User: The target is a DUF1905 domain-containing protein from Microbacterium: MADPRLEVYRRDQVYPVRMIIEFDGDVFRWDAREDSAWFFTAVPPELSEEIREIPRPYRGFGSVRVRAQIGGSEWSTSIFPGSSGSYVLPLKKKVRDAESLVEGGPVSVRLEVLDG
The starting antibody Fv is: VH: DVQLQESGPSLVKPSQTLSLTCSVTGDEEVQLGVSWIRKFPGNRLEYMGYVFLDGNKKYNPSLKSRISITRDTSKNQYYLDLNSVTTEDTATYYCANNEYEYWGQGTLVTVSA VL: DIVLTQSPATLSVTPGNSVSLSCRASQSINNFLHWYQQKSHESPRLLIKAASTLESGIPSRFSGSGSGTDFTLSINSVETEDFGMYFCQQLRKFPPTFGGGTKLEIK

Structure prediction before any mutation:
């Protein structure tokens, strides 16, 4: 889990290990203000901790680049370190519409962490 | 189209607070926050800090407690305040998105008595 | 902070020739380095991400290489529009610091 064994290298060559996580979460609106257009789901705390331990570029907002998949939707985006300490995944309107995601409803997410 | 644009005064007196605004338009992801970067005379660039949509922020330790970066999500505007400025804070100030793909045009701020 | 040292400070070139610009880091930054171009009175323009990945819309005559501490930006057959400043930026550790720049000018 937080074991460096996930860095097992091939003897003749070192390749980055791709981290793939899957989790169920809830769709929430950022801030309780009803005029907000931004929706997210949080990466569970345990998985967020594992992501924080991966060597990767420090982007402007401390974000991590990912390949996200929800249902039939698959896209490249970033997850961001939220004020709660867990990473959050922005849920674009196009994805919410395509996958019928609603505030307070469930979402099943697959993320592939892209190395930098 | 994505656009970031800095605005604010071009002249600030020493000991005052430098206050700038970054206005952002574009895709949802571009509107999730900004970074502030400044370029001094002589072409030295300095990363100043960022703010994310939910208020999460991080500042360059070189600026210590002088810097504050805030936002107003209803206006898609982000603010830089730099307290107690000196002539050493004379620079062109830029805002940029998370991936540094988009930068504002920059605004020159001169600190002079 | 991680220091990036760019060399040479100024590089004079006749259009049509090829050049290489160096960026060296004070400690390993893996491949977490961006390259930017900045022309007079313009904002920085992202050219290369992650040491070697060409940003969309950037001409293929630009390329980047290197990892660890030693990085190179190459411009194959320089065009007149390429003159200006070039900066590297490390993204390994906060704050993401920049190099001092290389000025590419017409010979």
């Amino acid at each position: 889990m937080a074991d460096p064994r996930l860095e097992v290298y091939r003897r003749d060559q070192v390749y980055p290990v791709r981290m793939i996580i899957e989790f169920d979460g809830d769709v929430f609106r950022w801030d309780a203000r009803e005029d907000s257009a931004w929706f997210f789901t949080a990466v569970p705390p345990e998985l967020s901790e594992e992501i924080r331990e991966i060597p990767r570029p420090y982007r402007g907002f401390g974000s991590v680049r990912v390949r996200a998949q929800i249902g039939g939707s698959e896209w490249s985006t970033s997850i961001f370190p939220g004020s709660s300490g867990s990473y959050v995944l922005p849920l674009k309107k196009k994805v919410r519409d395509a996958e019928s995601l609603v505030e307070g409803g469930p979402v099943s997410v697959r993320l592939e962490v892209l190395d930098g | 189209d994505v656009q970031l644009q800095e605005s604010g005064p071009s002249l600030v007196k020493p000991s005052q607070t430098l206050s700038l605004t970054c206005s952002v338009t574009g895709d949802e992801e571009v509107q999730l926050g900004v970074s502030w970067i400044r370029k001094f005379p002589g072409n030295r660039l300095e990363y100043m800090g960022y703010v994310f949509l939910d208020g999460n922020k991080k500042y360059n330790p070189s600026l210590k407690s002088r810097i504050s970066i805030t936002r107003d999500t209803s206006k898609n505007q982000y603010y830089l305040d730099l307290n107690s400025v000196t002539t050493e804070d004379t620079a062109t100030y830029y805002c940029a998105n998370n991936e540094y793909e988009y930068w504002g045009q920059g605004t020159l701020v001169t600190v002079s008595a | 902070d991680i220091v990036l040292t760019q060399s040479p400070a100024t590089l004079s070139v006749t259009p049509g020739n090829s050049v290489s610009l160096s960026c060296r880091a004070s400690q390993s930054i893996n491949n977490f380095l961006h390259w930017y171009q900045q022309k007079s009175h313009e904002s920085p323009r992202l050219l290369i991400k992650a040491a070697s990945t060409l940003e969309s819309g950037i001409p293929s005559r630009f390329s980047g290489s290197g990892s660890g501490t030693d990085f190179t930006l190459s411009i194959n057959s320089v065009e007149t529009e390429d003159f200006g400043m070039y900066f590297c930026q490390q993204l390994r550790k906060f704050p993401p610091t920049f190099g001092g720049g290389t000025k590419l000018e017409i010979k």
Where do they meet?

Reply: The heavy chain covers the target's Trp38, Phe40, Phe61 and Phe80, while the light chain meets the loop around Tyr58. Structures and binding outcomes here are all computed, not measured. H: and L: mark heavy and light chain residues, numbered sequentially along each chain; unprefixed residues are the target's.

User: With H:p.Leu53Ile, does the binder hold on more firmly?

Reply: Yes, more firmly, by prediction. In CDR-H2, leucine rests against Trp30, Trp38 and Phe40, whereas isoleucine keeps only Trp38, so the contacts don't explain the gain. This design becomes the current lead.

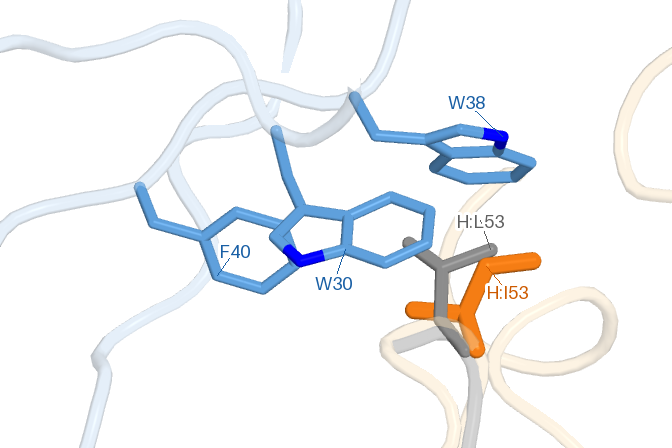
H:p.Leu53Ile near Trp30, Trp38 and Phe40, with the old side chain gray, the new one orange and target residues blue. Only one of the repeated predictions is pictured each time, with dashes for its possible hydrogen bonds; the discussion ignores those that don't recur across predictions.

User: If I drop H:p.Asn98Ile from the panel, do I miss a better binder?

Reply: No, predicted binding declines sharply. This CDR-H3 asparagine hydrogen-bonds to Ser63 and the backbone of Gly60 and Phe61. Isoleucine's side chain cannot form such bonds, a plausible cause, though this design yields no reliable pose to inspect.

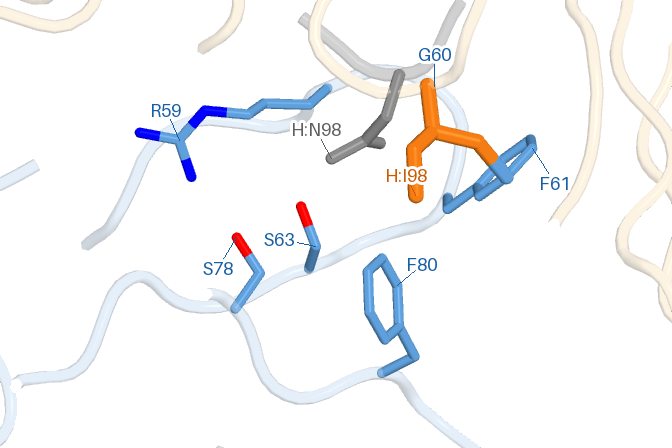
H:p.Asn98Ile with Gly60, Phe61 and Ser63.

User: Should I prioritize L:p.Arg92Trp?

Reply: Yes, predicted binding rises. In CDR-L3, arginine only grazes Tyr58, while tryptophan lies against Arg56 and Pro57. H:Tyr50 and H:Lys58 also engage Tyr58, although H:Asp72 loses its salt bridge to Arg33 and H:Asn98 its bonds to Gly60. Removing a positive charge near Arg56 may help. The replacement joins the current lead.

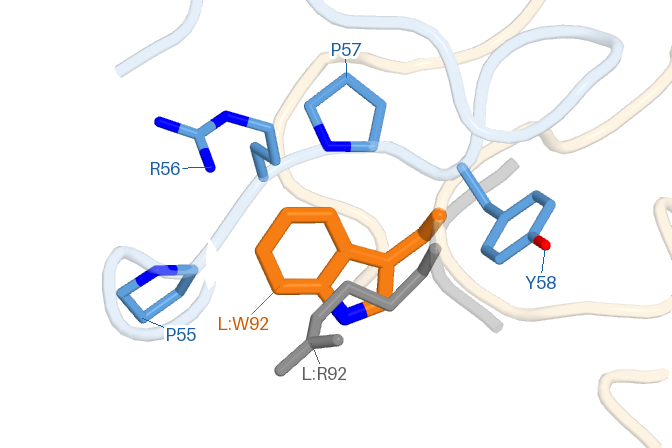
L:p.Arg92Trp with Arg56, Pro57 and Tyr58.

User: Does the H:p.Asn98Lys variant lose affinity?

Reply: Yes, predicted affinity falls. Lysine lies along Gly60, Phe61 and Phe80 but lacks asparagine's hydrogen bonds to Ser63 and the Phe61 backbone. Together with the isoleucine result, this suggests that the position needs a compact polar group.

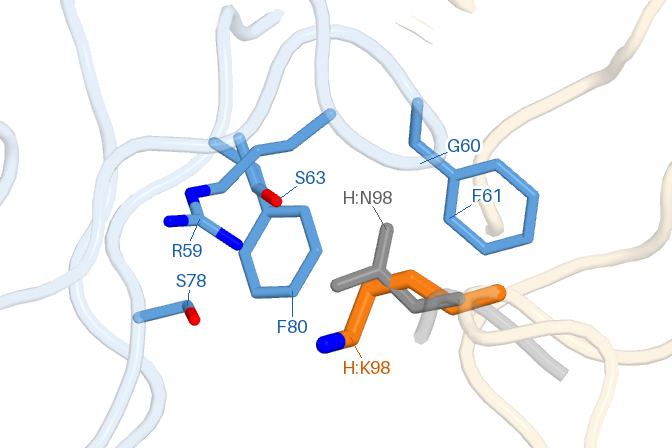
H:p.Asn98Lys with Gly60, Phe61, Ser63 and Phe80.

User: What would you expect from H:p.Glu29Thr?

Reply: Expect weaker binding. The CDR-H1 glutamate hydrogen-bonds to Thr77, whereas the shorter, neutral threonine just leans on Lys92. H:Asn98 also trades its bond to Phe61 for one to Gly60. Glutamate's reach and its charge near Lys92 may both matter.

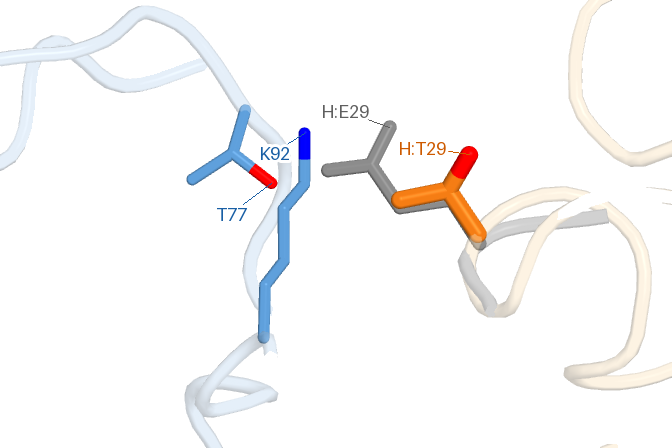
H:p.Glu29Thr with Thr77 and Lys92.

User: Does L:p.Phe94Tyr damage the interface?

Reply: No, predicted binding holds. Either ring sits against Tyr58 from CDR-L3, and the added hydroxyl finds no target partner. The current lead keeps phenylalanine.

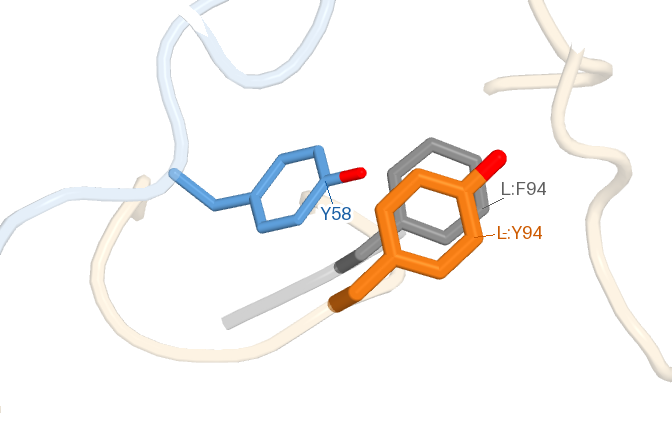
L:p.Phe94Tyr beside Tyr58.

User: Does L:p.Leu91Ile give a firmer hold?

Reply: Yes, the modelled hold is firmer. Both residues make the same backbone-to-backbone hydrogen bond from CDR-L3 to Tyr58, so the contacts offer no explanation. Isoleucine's branching near the backbone might steady the loop. It is carried into the current lead.

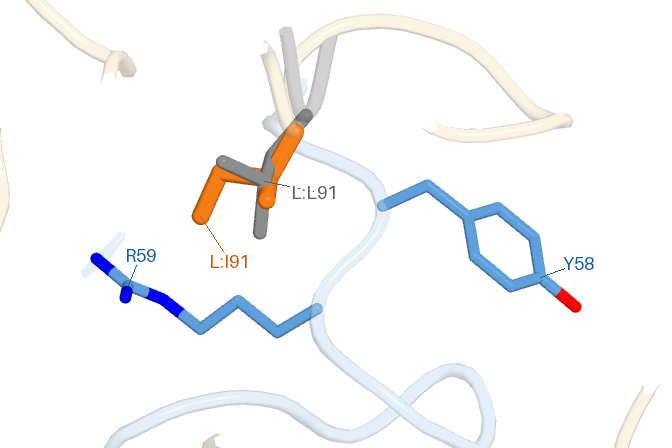
L:p.Leu91Ile with Tyr58 and Arg59.

User: Would leaving out H:p.Leu32Arg cost me a better binder?

Reply: No, computed binding declines. This CDR-H1 leucine nestles among Trp38, Phe40, Phe80 and Pro90. Arginine retains only the last two, and H:Asn98 loses its bonds to Phe61 and Ser63. A charge probably sits poorly in this hydrophobic patch.

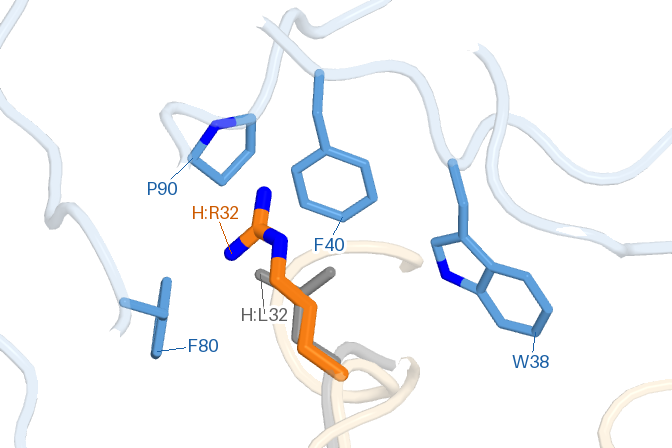
H:p.Leu32Arg among Trp38, Phe40, Phe80 and Pro90.

User: Does L:p.Phe32Tyr deserve priority?

Reply: Not particularly; predicted binding is about unchanged. The CDR-L1 ring stays against Pro57, and tyrosine additionally touches Asp115 and hydrogen-bonds to its backbone. That bond may merely replace one to water. Phenylalanine stays.

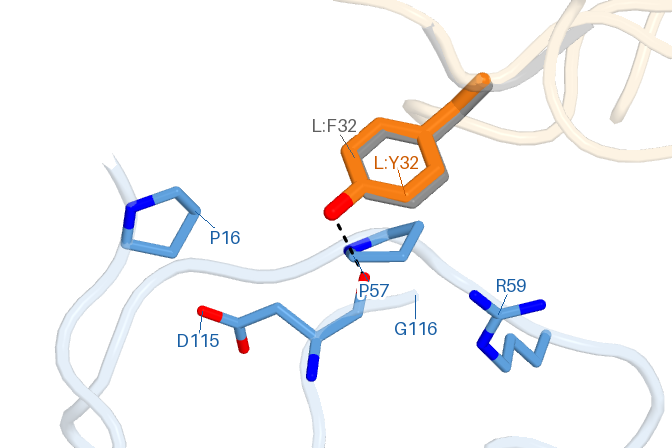
L:p.Phe32Tyr with Pro57 and Asp115.

User: Is affinity lost with L:p.Trp92Gln?

Reply: No, modelled affinity is preserved. Tryptophan covers Arg56 and Pro57 and shares a backbone hydrogen bond with Tyr58, while glutamine only brushes all three. The earlier gain may therefore owe more to removing arginine than to adding a ring. The current lead retains tryptophan.

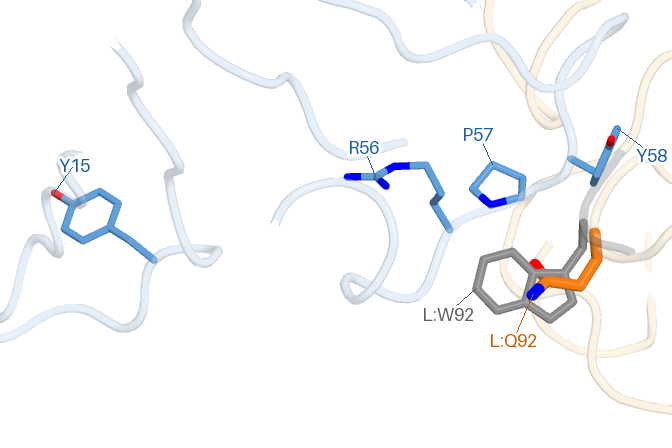
L:p.Trp92Gln with Arg56, Pro57 and Tyr58.

User: What should I expect if H:p.Gln31Lys is applied?

Reply: Expect roughly unchanged binding. Glutamine and lysine both rest on Trp38 from CDR-H1, probably through their aliphatic stems, leaving the tip's charge unimportant. Glutamine remains.

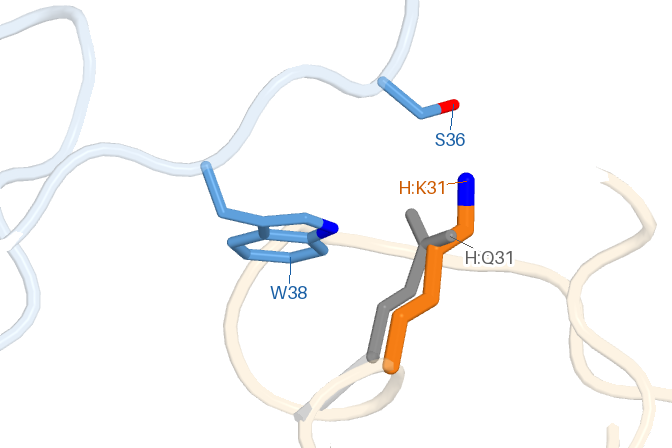
H:p.Gln31Lys beside Trp38.

User: Can you tell whether H:p.Leu32Tyr harms the interface?

Reply: Binding is predicted to hold. Tyrosine keeps leucine's contacts with Trp38, Phe40, Phe80 and Pro90, though H:Phe52 leaves Phe40 and H:Glu28 loses its bond to Lys93. Set against arginine, this suggests the patch accepts bulk that is largely nonpolar. Leucine stays.

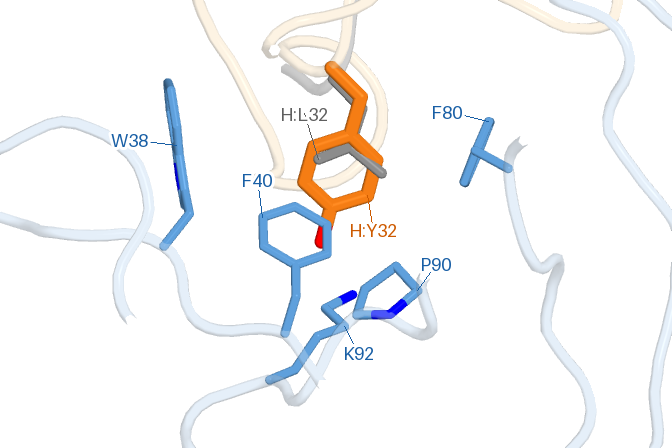
H:p.Leu32Tyr among Trp38, Phe40, Phe80 and Pro90.

User: Would the binder grip more firmly with H:p.Phe52Trp?

Reply: No, far less firmly, by prediction. The CDR-H2 phenylalanine fits against Phe40, Phe80 and Val88. Tryptophan instead contacts Phe61 and Phe80, while H:Asp54 and H:Asn56 come away from Gly82 and H:Asp54 loses a bond to Ser83. The larger ring seems to fit badly and disturb its loop.

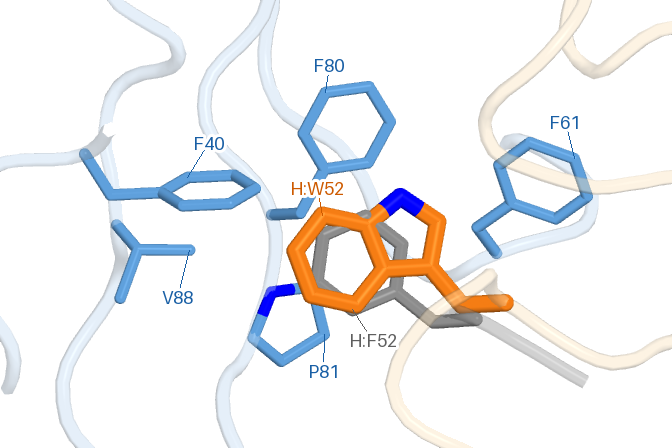
H:p.Phe52Trp with Phe40, Phe61, Phe80 and Val88.

User: Do I miss a better binder by dropping H:p.Tyr50Asn?

Reply: No, predicted binding drops steeply. This CDR-H2 tyrosine lies against Tyr58 and Phe61, hydrogen-bonding to the former and to the latter's backbone. Asparagine is probably too short to span them, but its placement in the complex is too uncertain to say.

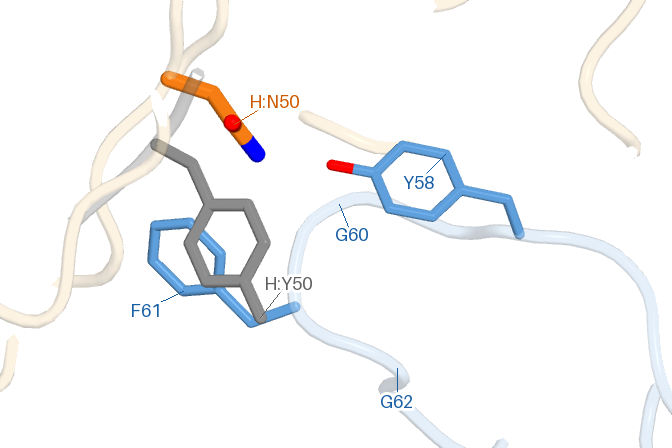
H:p.Tyr50Asn with Tyr58, Gly60 and Phe61.

User: Should H:p.Tyr50Pro be a priority?

Reply: No, computed binding falls a long way. Proline touches Gly60 and Phe61 but gives up Tyr58 and both hydrogen bonds. Neither small residue substitutes for tyrosine, which points to a need for its ring, its hydroxyl or both.

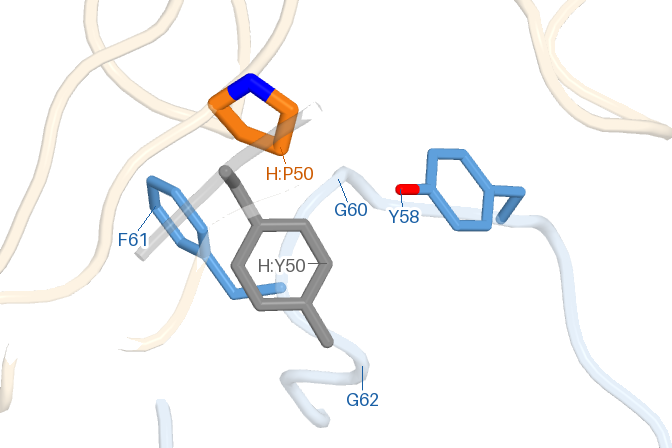
H:p.Tyr50Pro with Tyr58, Gly60 and Phe61.

User: Does H:p.Ser35Val lose affinity?

Reply: Yes, it is predicted to. The CDR-H1 serine scarcely reaches Phe61, while valine presses on Gly60 and Phe61. New bonds to Gly60 appear nearby, but H:Tyr50 loses its bond to Tyr58 and H:Glu28 its contacts with Lys92 and Lys93. The added bulk may shift the target loop unfavorably.

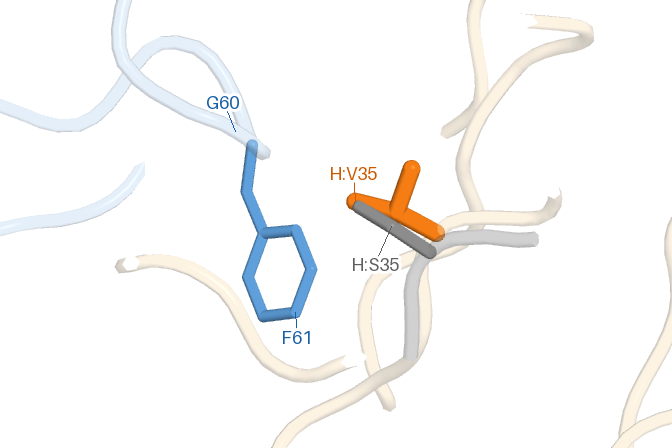
H:p.Ser35Val with Gly60 and Phe61.

User: Which design is best overall?

Reply: H:p.Leu53Ile + L:p.Arg92Trp + L:p.Leu91Ile has a confidently modelled interface and is predicted to bind far better than the start. Its sequence is: VH: DVQLQESGPSLVKPSQTLSLTCSVTGDEEVQLGVSWIRKFPGNRLEYMGYVFIDGNKKYNPSLKSRISITRDTSKNQYYLDLNSVTTEDTATYYCANNEYEYWGQGTLVTVSA VL: DIVLTQSPATLSVTPGNSVSLSCRASQSINNFLHWYQQKSHESPRLLIKAASTLESGIPSRFSGSGSGTDFTLSINSVETEDFGMYFCQQIWKFPPTFGGGTKLEIK

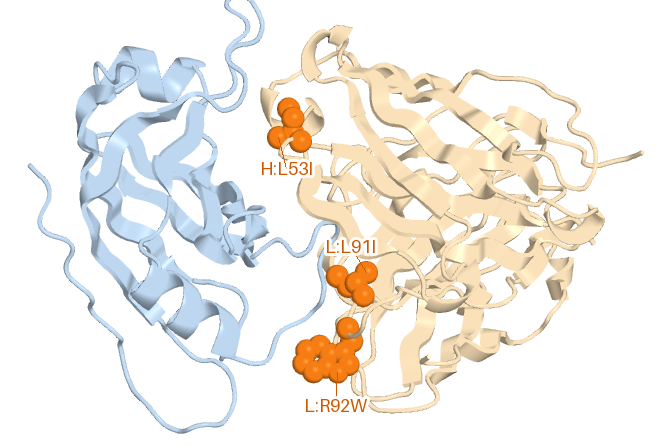
The final complex, with the target pale blue, the binder pale orange and side chains that differ from the start as orange spheres.

User: What does this target want from a binder?

Reply: The predictions favor tyrosine at H:50 to span Tyr58 and Phe61, asparagine at H:98 to bond with Ser63 and the Phe61 backbone, and phenylalanine at H:52 against Phe40, Phe80 and Val88. The neighboring hydrophobic patch takes leucine or tyrosine at H:32, and glutamate suits H:29 near Lys92.

They also favor isoleucine at H:53 and L:91, for reasons the contacts leave open, and tryptophan or glutamine over arginine at L:92. Either phenylalanine or tyrosine serves at L:32 and L:94, and glutamine or lysine at H:31.

By these predictions, avoid shrinking H:Tyr50 or H:Glu29, enlarging H:Phe52 or H:Ser35, removing the amide of H:Asn98, and placing a positive charge at H:32.